# Side-chain substitutions in a minibinder against a MarR-type protein

The target is an HTH marR-type domain-containing protein from Eubacteriales.

Target sequence: MLDTKLLVESIYHLIPEFEYQFTRPVKKLTQKELTNYQSKVLTTLQNIPEISMTTLADRLVMSKSQLTATVDVLVKLGFVDRVHDENDRRKIIIHITEKGSRYLARSKCAVTDFYNLYFSQLTEEERLKLYMALAQLSELLLKMNPLSQSVTQEQLKEIMDKYAE

Starting minibinder: SRALAEQAVAHAGRMLRMRQQRYADLIERRKKAEGNKPLLKQVGRLIVHQEYQVKDAAEVHAALVRVLARM

Predicted starting complex, target first:
Amino acid sequence: MLDTKLLVESIYHLIPEFEYQFTRPVKKLTQKELTNYQSKVLTTLQNIPEISMTTLADRLVMSKSQLTATVDVLVKLGFVDRVHDENDRRKIIIHITEKGSRYLARSKCAVTDFYNLYFSQLTEEERLKLYMALAQLSELLLKMNPLSQSVTQEQLKEIMDKYAE
Amino acid sequence: SRALAEQAVAHAGRMLRMRQQRYADLIERRKKAEGNKPLLKQVGRLIVHQEYQVKDAAEVHAALVRVLARM
């Protein structure tokens, strides 16, 4: 079986370089009125446009109080709404609004324009390779952690406790 | 290569079909929400969002089909 250390080494090599080349420049181009967590909530809603507070907190590895504060700002901005679940009124569901959808679409256009300038250095074959590499990675990530599930705080705590000393 | 472009078109096609099915599911939810004004509003917002998702996937698929056609 392929050694987990090899996969981890590949991840550690990729992440800093991806952040430097792609993520940092994009942050400058997108709307700067949102914190990192506010942006992460909205990008989660792009693929899961209705999601419970509990599931959202698990996915973002946030405390309920941190998530509540983050969502409060997004509600005030008109990007999301809180709705009681129709089957369990104690359960709060976060819904994207039309304004939130438009914001995400506009942000994607700006990101696309930036990446068009950047990716122009690649041949068509290299662009196809990049597309398929990203598609395959996305499929494997979904297999390991389906969209409705995430690494729980309890699982993370167990690993943290193992290496505390 | 042509085989790589064919794989890309197939993947983009699967993504488009999945997003179209989600759109169809939302249309059915809207029918079930008839007579419930708050639910109709919430489902309507989800439909608008899903329209963006379908449009994006359709554009990616069409672009990849054009790449394949040039080969």

All structures and changes in binding described here are computational predictions, not measurements.

## Helix 2 of the binder

Round 1 makes the substitution L64I in the starting design, the first parent, where L64 rests against target Y131. The substitution is predicted neither to help nor to hurt binding. Isoleucine keeps the contact, suggesting that either aliphatic shape suits the ring, and the parent is retained.

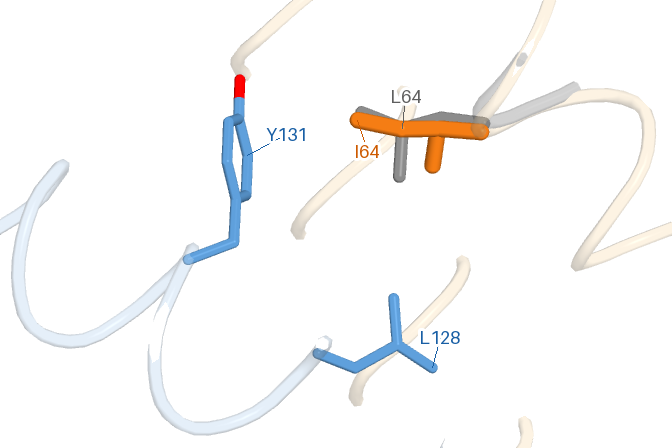
L64I beside target L128 and Y131, with the old side chain in gray, the new one in orange and target residues in blue. These views use one predicted model apiece and draw its polar contacts as dashes; the description keeps to bonds found in a majority of the models.

Round 2 combines V48N and L64E, replacing residues that touch target E98 and Y131, respectively. The pair is expected to lower affinity sharply. The variant cannot be placed reliably on the target, so contacts offer no explanation. A charge against the aromatic ring may be costly, but neither substitution is isolated.

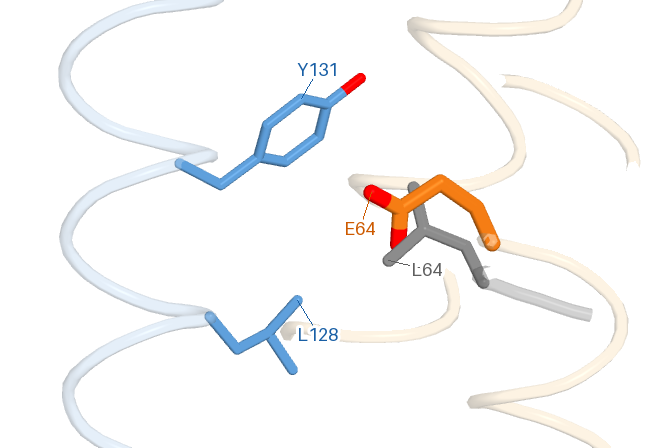
L64E near target L128 and Y131.

Round 3 introduces Y52H and Q53T. Binder Y52 lies across target S101, R102 and A105, while Q53 hydrogen-bonds to the backbone of target Q46. In predicted binding, the variant is far inferior to the parent. Its pose is uncertain, although shorter side chains could plausibly sacrifice both surface coverage and reach to the backbone.

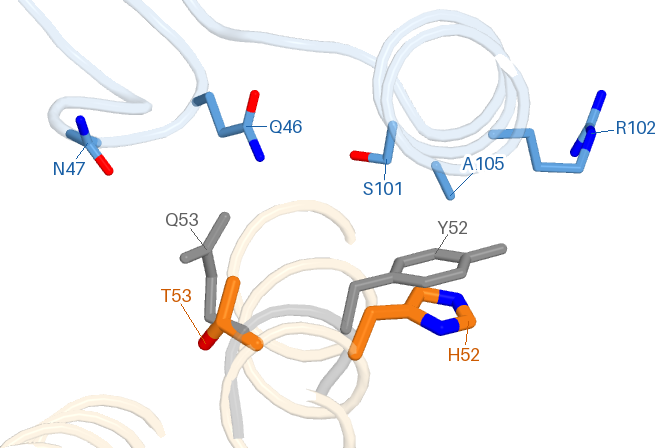
Y52H and Q53T, overlaid on the parent's pose, with target Q46, N47, S101, R102 and A105.

Round 4 tests L46T, at a leucine seated against target P49 and E50. According to the prediction, the binder becomes worse at holding the target. Threonine only grazes target P49, E50 and H95, and binder Q42 loses contact with target V83. The smaller, more polar residue probably covers the proline less well.

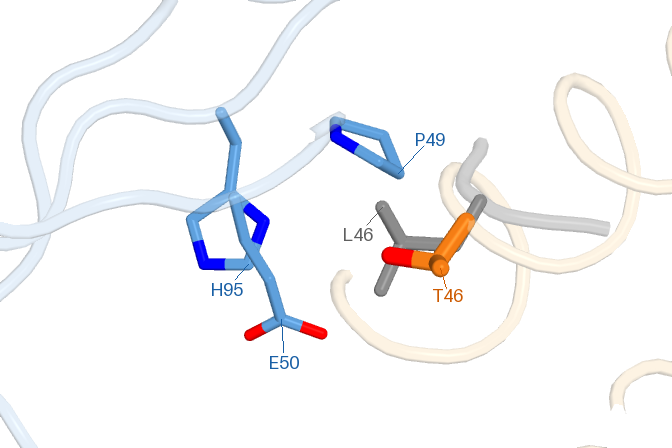
L46T with target P49, E50 and H95.

## Helix 1 and the contacts around target E50 and D81

Round 5 pairs L4E with R45L. Binder L4 nestles among target L128, K129 and M132, while R45 forms a salt bridge with target D81 and touches T97. The modelled hold on the target is much looser. Binder E4 sits near the like-charged target E125, binder L45 finds no stable partner, and binder H49 loses its packing against target S101. Lost hydrophobic contact and added repulsion may both contribute.

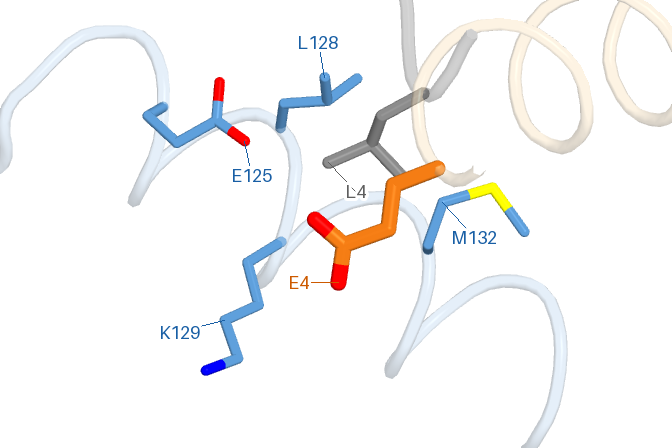
L4E among target E125, L128, K129 and M132.

Round 6 makes A8L, where alanine meets target Y131 and M132. The expected effect on affinity is strongly detrimental. No dependable pose emerges, but a reasonable inference is that the helices approach too closely here to admit leucine, however suitable its hydrophobic character.

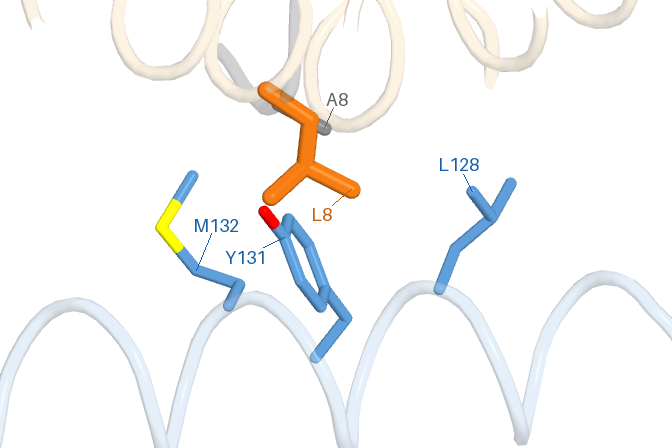
A8L with target L128, Y131 and M132.

Round 7 combines Q7E and R29E. Binder Q7 leans on target M132, and binder R29 forms a salt bridge with target E50. Evaluated computationally, the pair hurts binding severely, leaving the complex without a well-defined arrangement. Turning the attraction to E50 into repulsion is a plausible cause, though its share cannot be separated from that of Q7E.

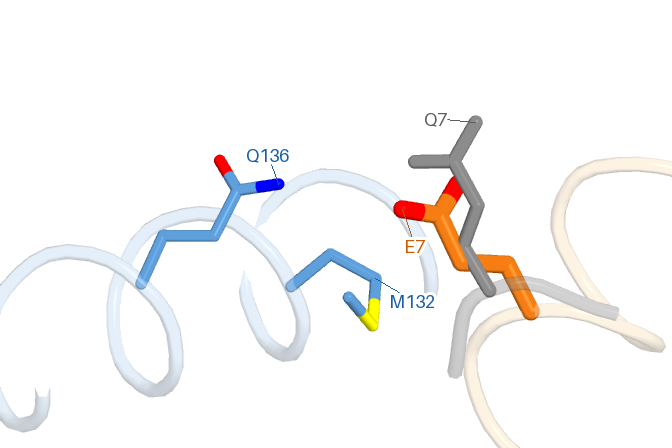
Q7E near target M132 and Q136.

## The target's strands and adjoining loops

Round 8 returns to the leucine against target P49 and E50 with L46E. This substitution is expected to lower affinity greatly. The new contacts cannot be assigned with confidence, but glutamate presumably both removes nonpolar cover from the proline and brings a negative charge toward E50.

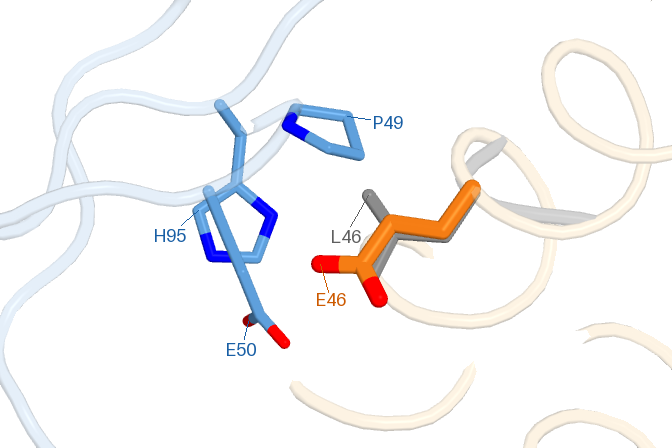
L46E, overlaid on the parent's pose, with target P49, E50 and H95.

Round 9 applies R45D, still to the starting design, replacing the arginine that pairs with target D81 and touches T97. In predicted binding, the variant is superior to the parent, and it becomes the new parent. Aspartate fits against target H95 and T97 and hydrogen-bonds to H95 and the backbone of target E98. Binder K41 takes over the salt bridge to D81, and binder Q42 gains a hydrogen bond to target E50. This network apparently outweighs the nearby negative charges of D81 and E98, which alone would argue against aspartate.

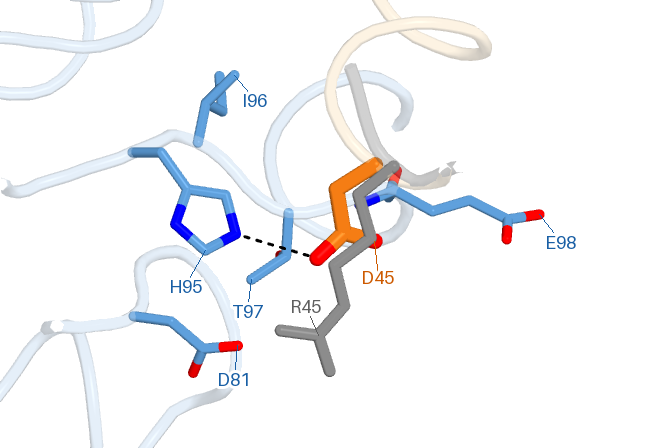
R45D with target D81, H95, I96, T97 and E98.

Round 10 adds L39K and Q42R. Binder L39 touches target E86, while Q42 hydrogen-bonds to target E50 and rests on H95. According to the prediction, the pair makes the binder better at holding the target, and both substitutions are carried forward. K39 forms a salt bridge with E86, and R42 forms one with E50 while lying along target V83 and H95. Farther away, binder H11 trades its hydrogen bond to target Y131 for packing. Complementing the acidic surface probably helps, but neither substitution can be credited alone.

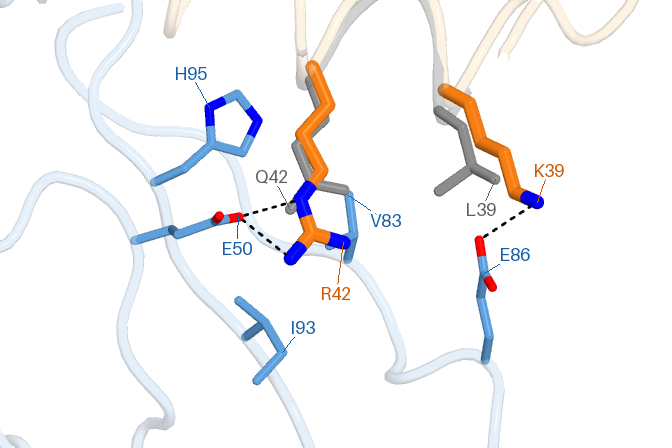
Q42R and L39K with target E50, V83, E86, I93 and H95.

Round 11 makes R42V in this new parent, removing the arginine that engages target E50, V83 and H95. The modelled hold is neither appreciably tighter nor looser, and the parent stands. Valine retains only the H95 contact, so the salt bridge from position 42 appears dispensable.

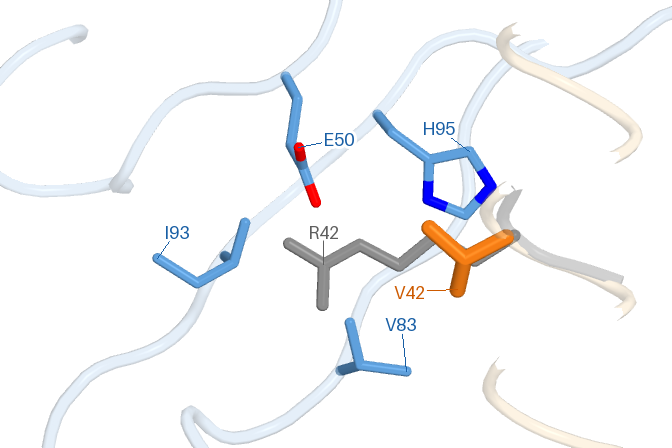
R42V with target E50, V83, I93 and H95.

## The surface around target P49, E98 and S101

Round 12 tests V48K, at a valine adjoining target E98. Essentially no effect on affinity is expected, and valine is kept. Lysine touches E98 without forming a salt bridge, while binder H11 reverts from packing to hydrogen bonding with target Y131. Merely placing opposite charges near each other seems insufficient here.

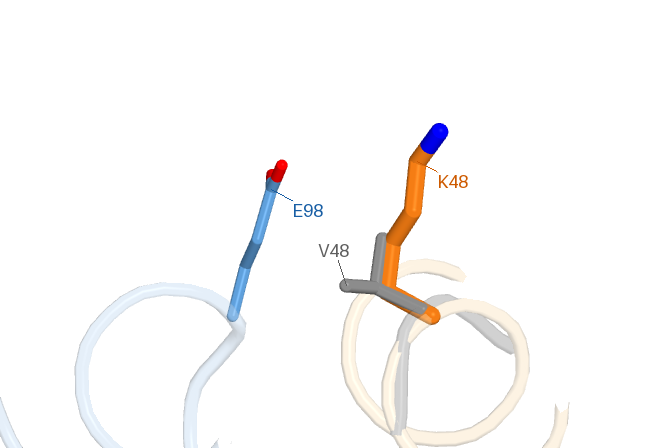
V48K beside target E98.

Round 13 combines R42N and H49T. Binder R42 engages target E50, V83 and H95. Binder H49 sits among target Q46, P49, I96 and S101, hydrogen-bonding to S101 and the Q46 backbone. The pair is computed to hurt binding greatly. N42 touches and hydrogen-bonds to H95 alone, while T49 keeps only the I96 contact and the S101 bond; binder D45 gains packing against target E98. Since valine is tolerated at position 42, the lost histidine is the likelier cause, although this remains an inference.

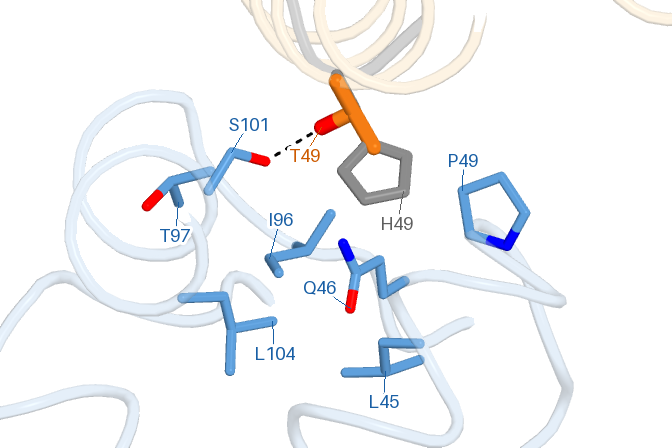
H49T with target L45, Q46, P49, I96, T97, S101 and L104.

Round 14 pairs K39W with H49L, replacing the lysine bridged to target E86 and the histidine bonded to target Q46 and S101. The substitutions are expected to lower affinity. Tryptophan still touches E86, and leucine keeps the histidine's neighbours, but the salt bridge and hydrogen bonds disappear. Filling the space apparently cannot replace polar interactions at one or both sites.

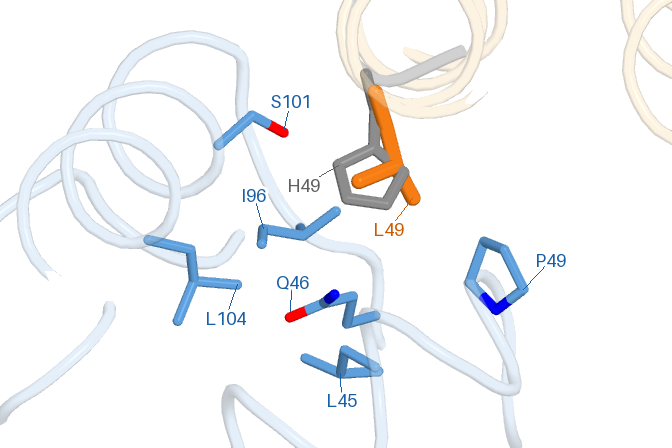
H49L with target L45, Q46, P49, I96, S101 and L104.

Round 15 makes L46H, again at the leucine covering target P49 and E50. The variant's predicted binding is inferior to the parent's. Histidine preserves these contacts, reaches target H95 and hydrogen-bonds to E50, so the contacts alone do not explain the decline. A cost of burying polar atoms would fit this result and those for threonine and glutamate.

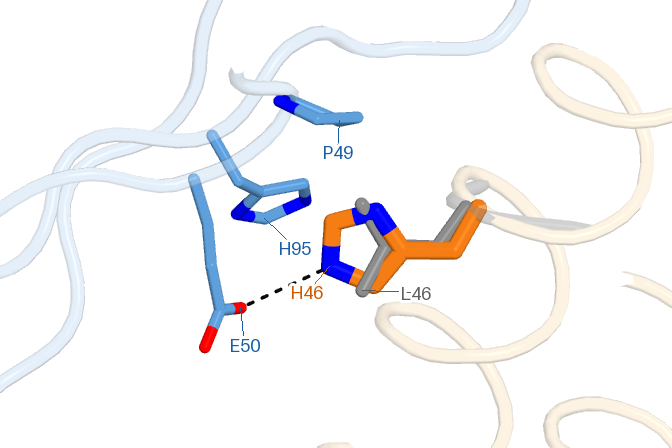
L46H with target P49, E50 and H95.

Round 16 introduces P38K and D45K. Binder P38 has no persistent target contact, whereas D45 lies against target H95 and T97 and bonds to the E98 backbone. The modelled hold becomes looser. K38 likewise finds no partner. K45 touches T97 and pairs with target D81, but the H95 contact, the backbone bond and the salt bridge from binder K41 are lost. The resemblance to the original arginine suggests that a cation here competes with K41, though removing the proline may also matter.

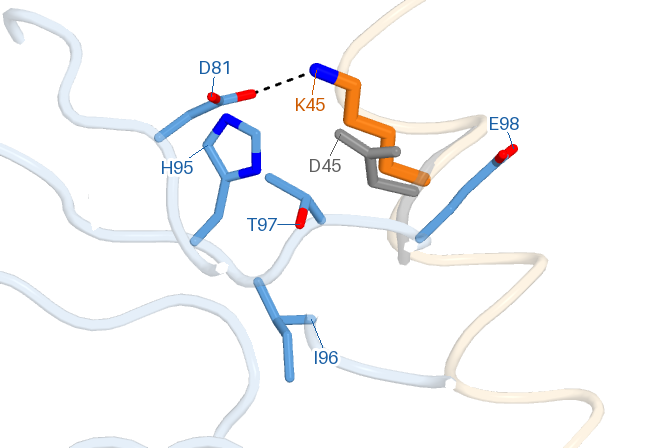
D45K with target D81, H95, I96, T97 and E98.

## The interface as a whole

The best design is the parent established in round 10, carrying L39K, Q42R and R45D. It has a confidently modelled interface and is predicted to bind far better than the starting design.

Final sequence: SRALAEQAVAHAGRMLRMRQQRYADLIERRKKAEGNKPKLKRVGDLIVHQEYQVKDAAEVHAALVRVLARM

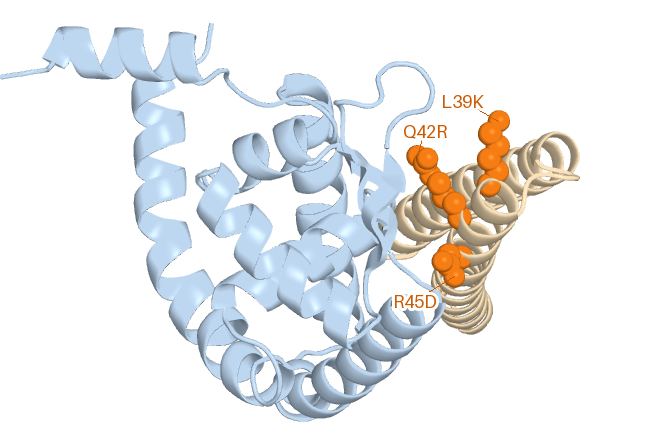
The final complex, with the target in pale blue, the binder in pale orange and the side chains changed by L39K, Q42R and R45D as orange spheres.

Against the target helix bearing Y131 and M132, the predictions favor a nonpolar binder face, with small alanine at position 8, leucine or isoleucine at 64 and, judging from a paired substitution, leucine at 4. Near target P49 and S101, they favor leucine at binder position 46. They also support keeping binder H49, Y52 and Q53 for packing and hydrogen bonding, and R29 opposite target E50, although these residues are changed only alongside others.

Along the target's strands and loops, the predictions favor aspartate at binder position 45, which accepts a backbone hydrogen bond and appears to leave target D81 to binder K41. Lysine at 39 and arginine at 42 are favored together, though 42 also accepts valine, and 48 accepts valine or lysine. The changes to avoid are bulk at 8, polar or acidic residues at 46 and, less certainly, acidic residues at 4, 29 or 64, a cation at 45, and loss of the histidine at 49.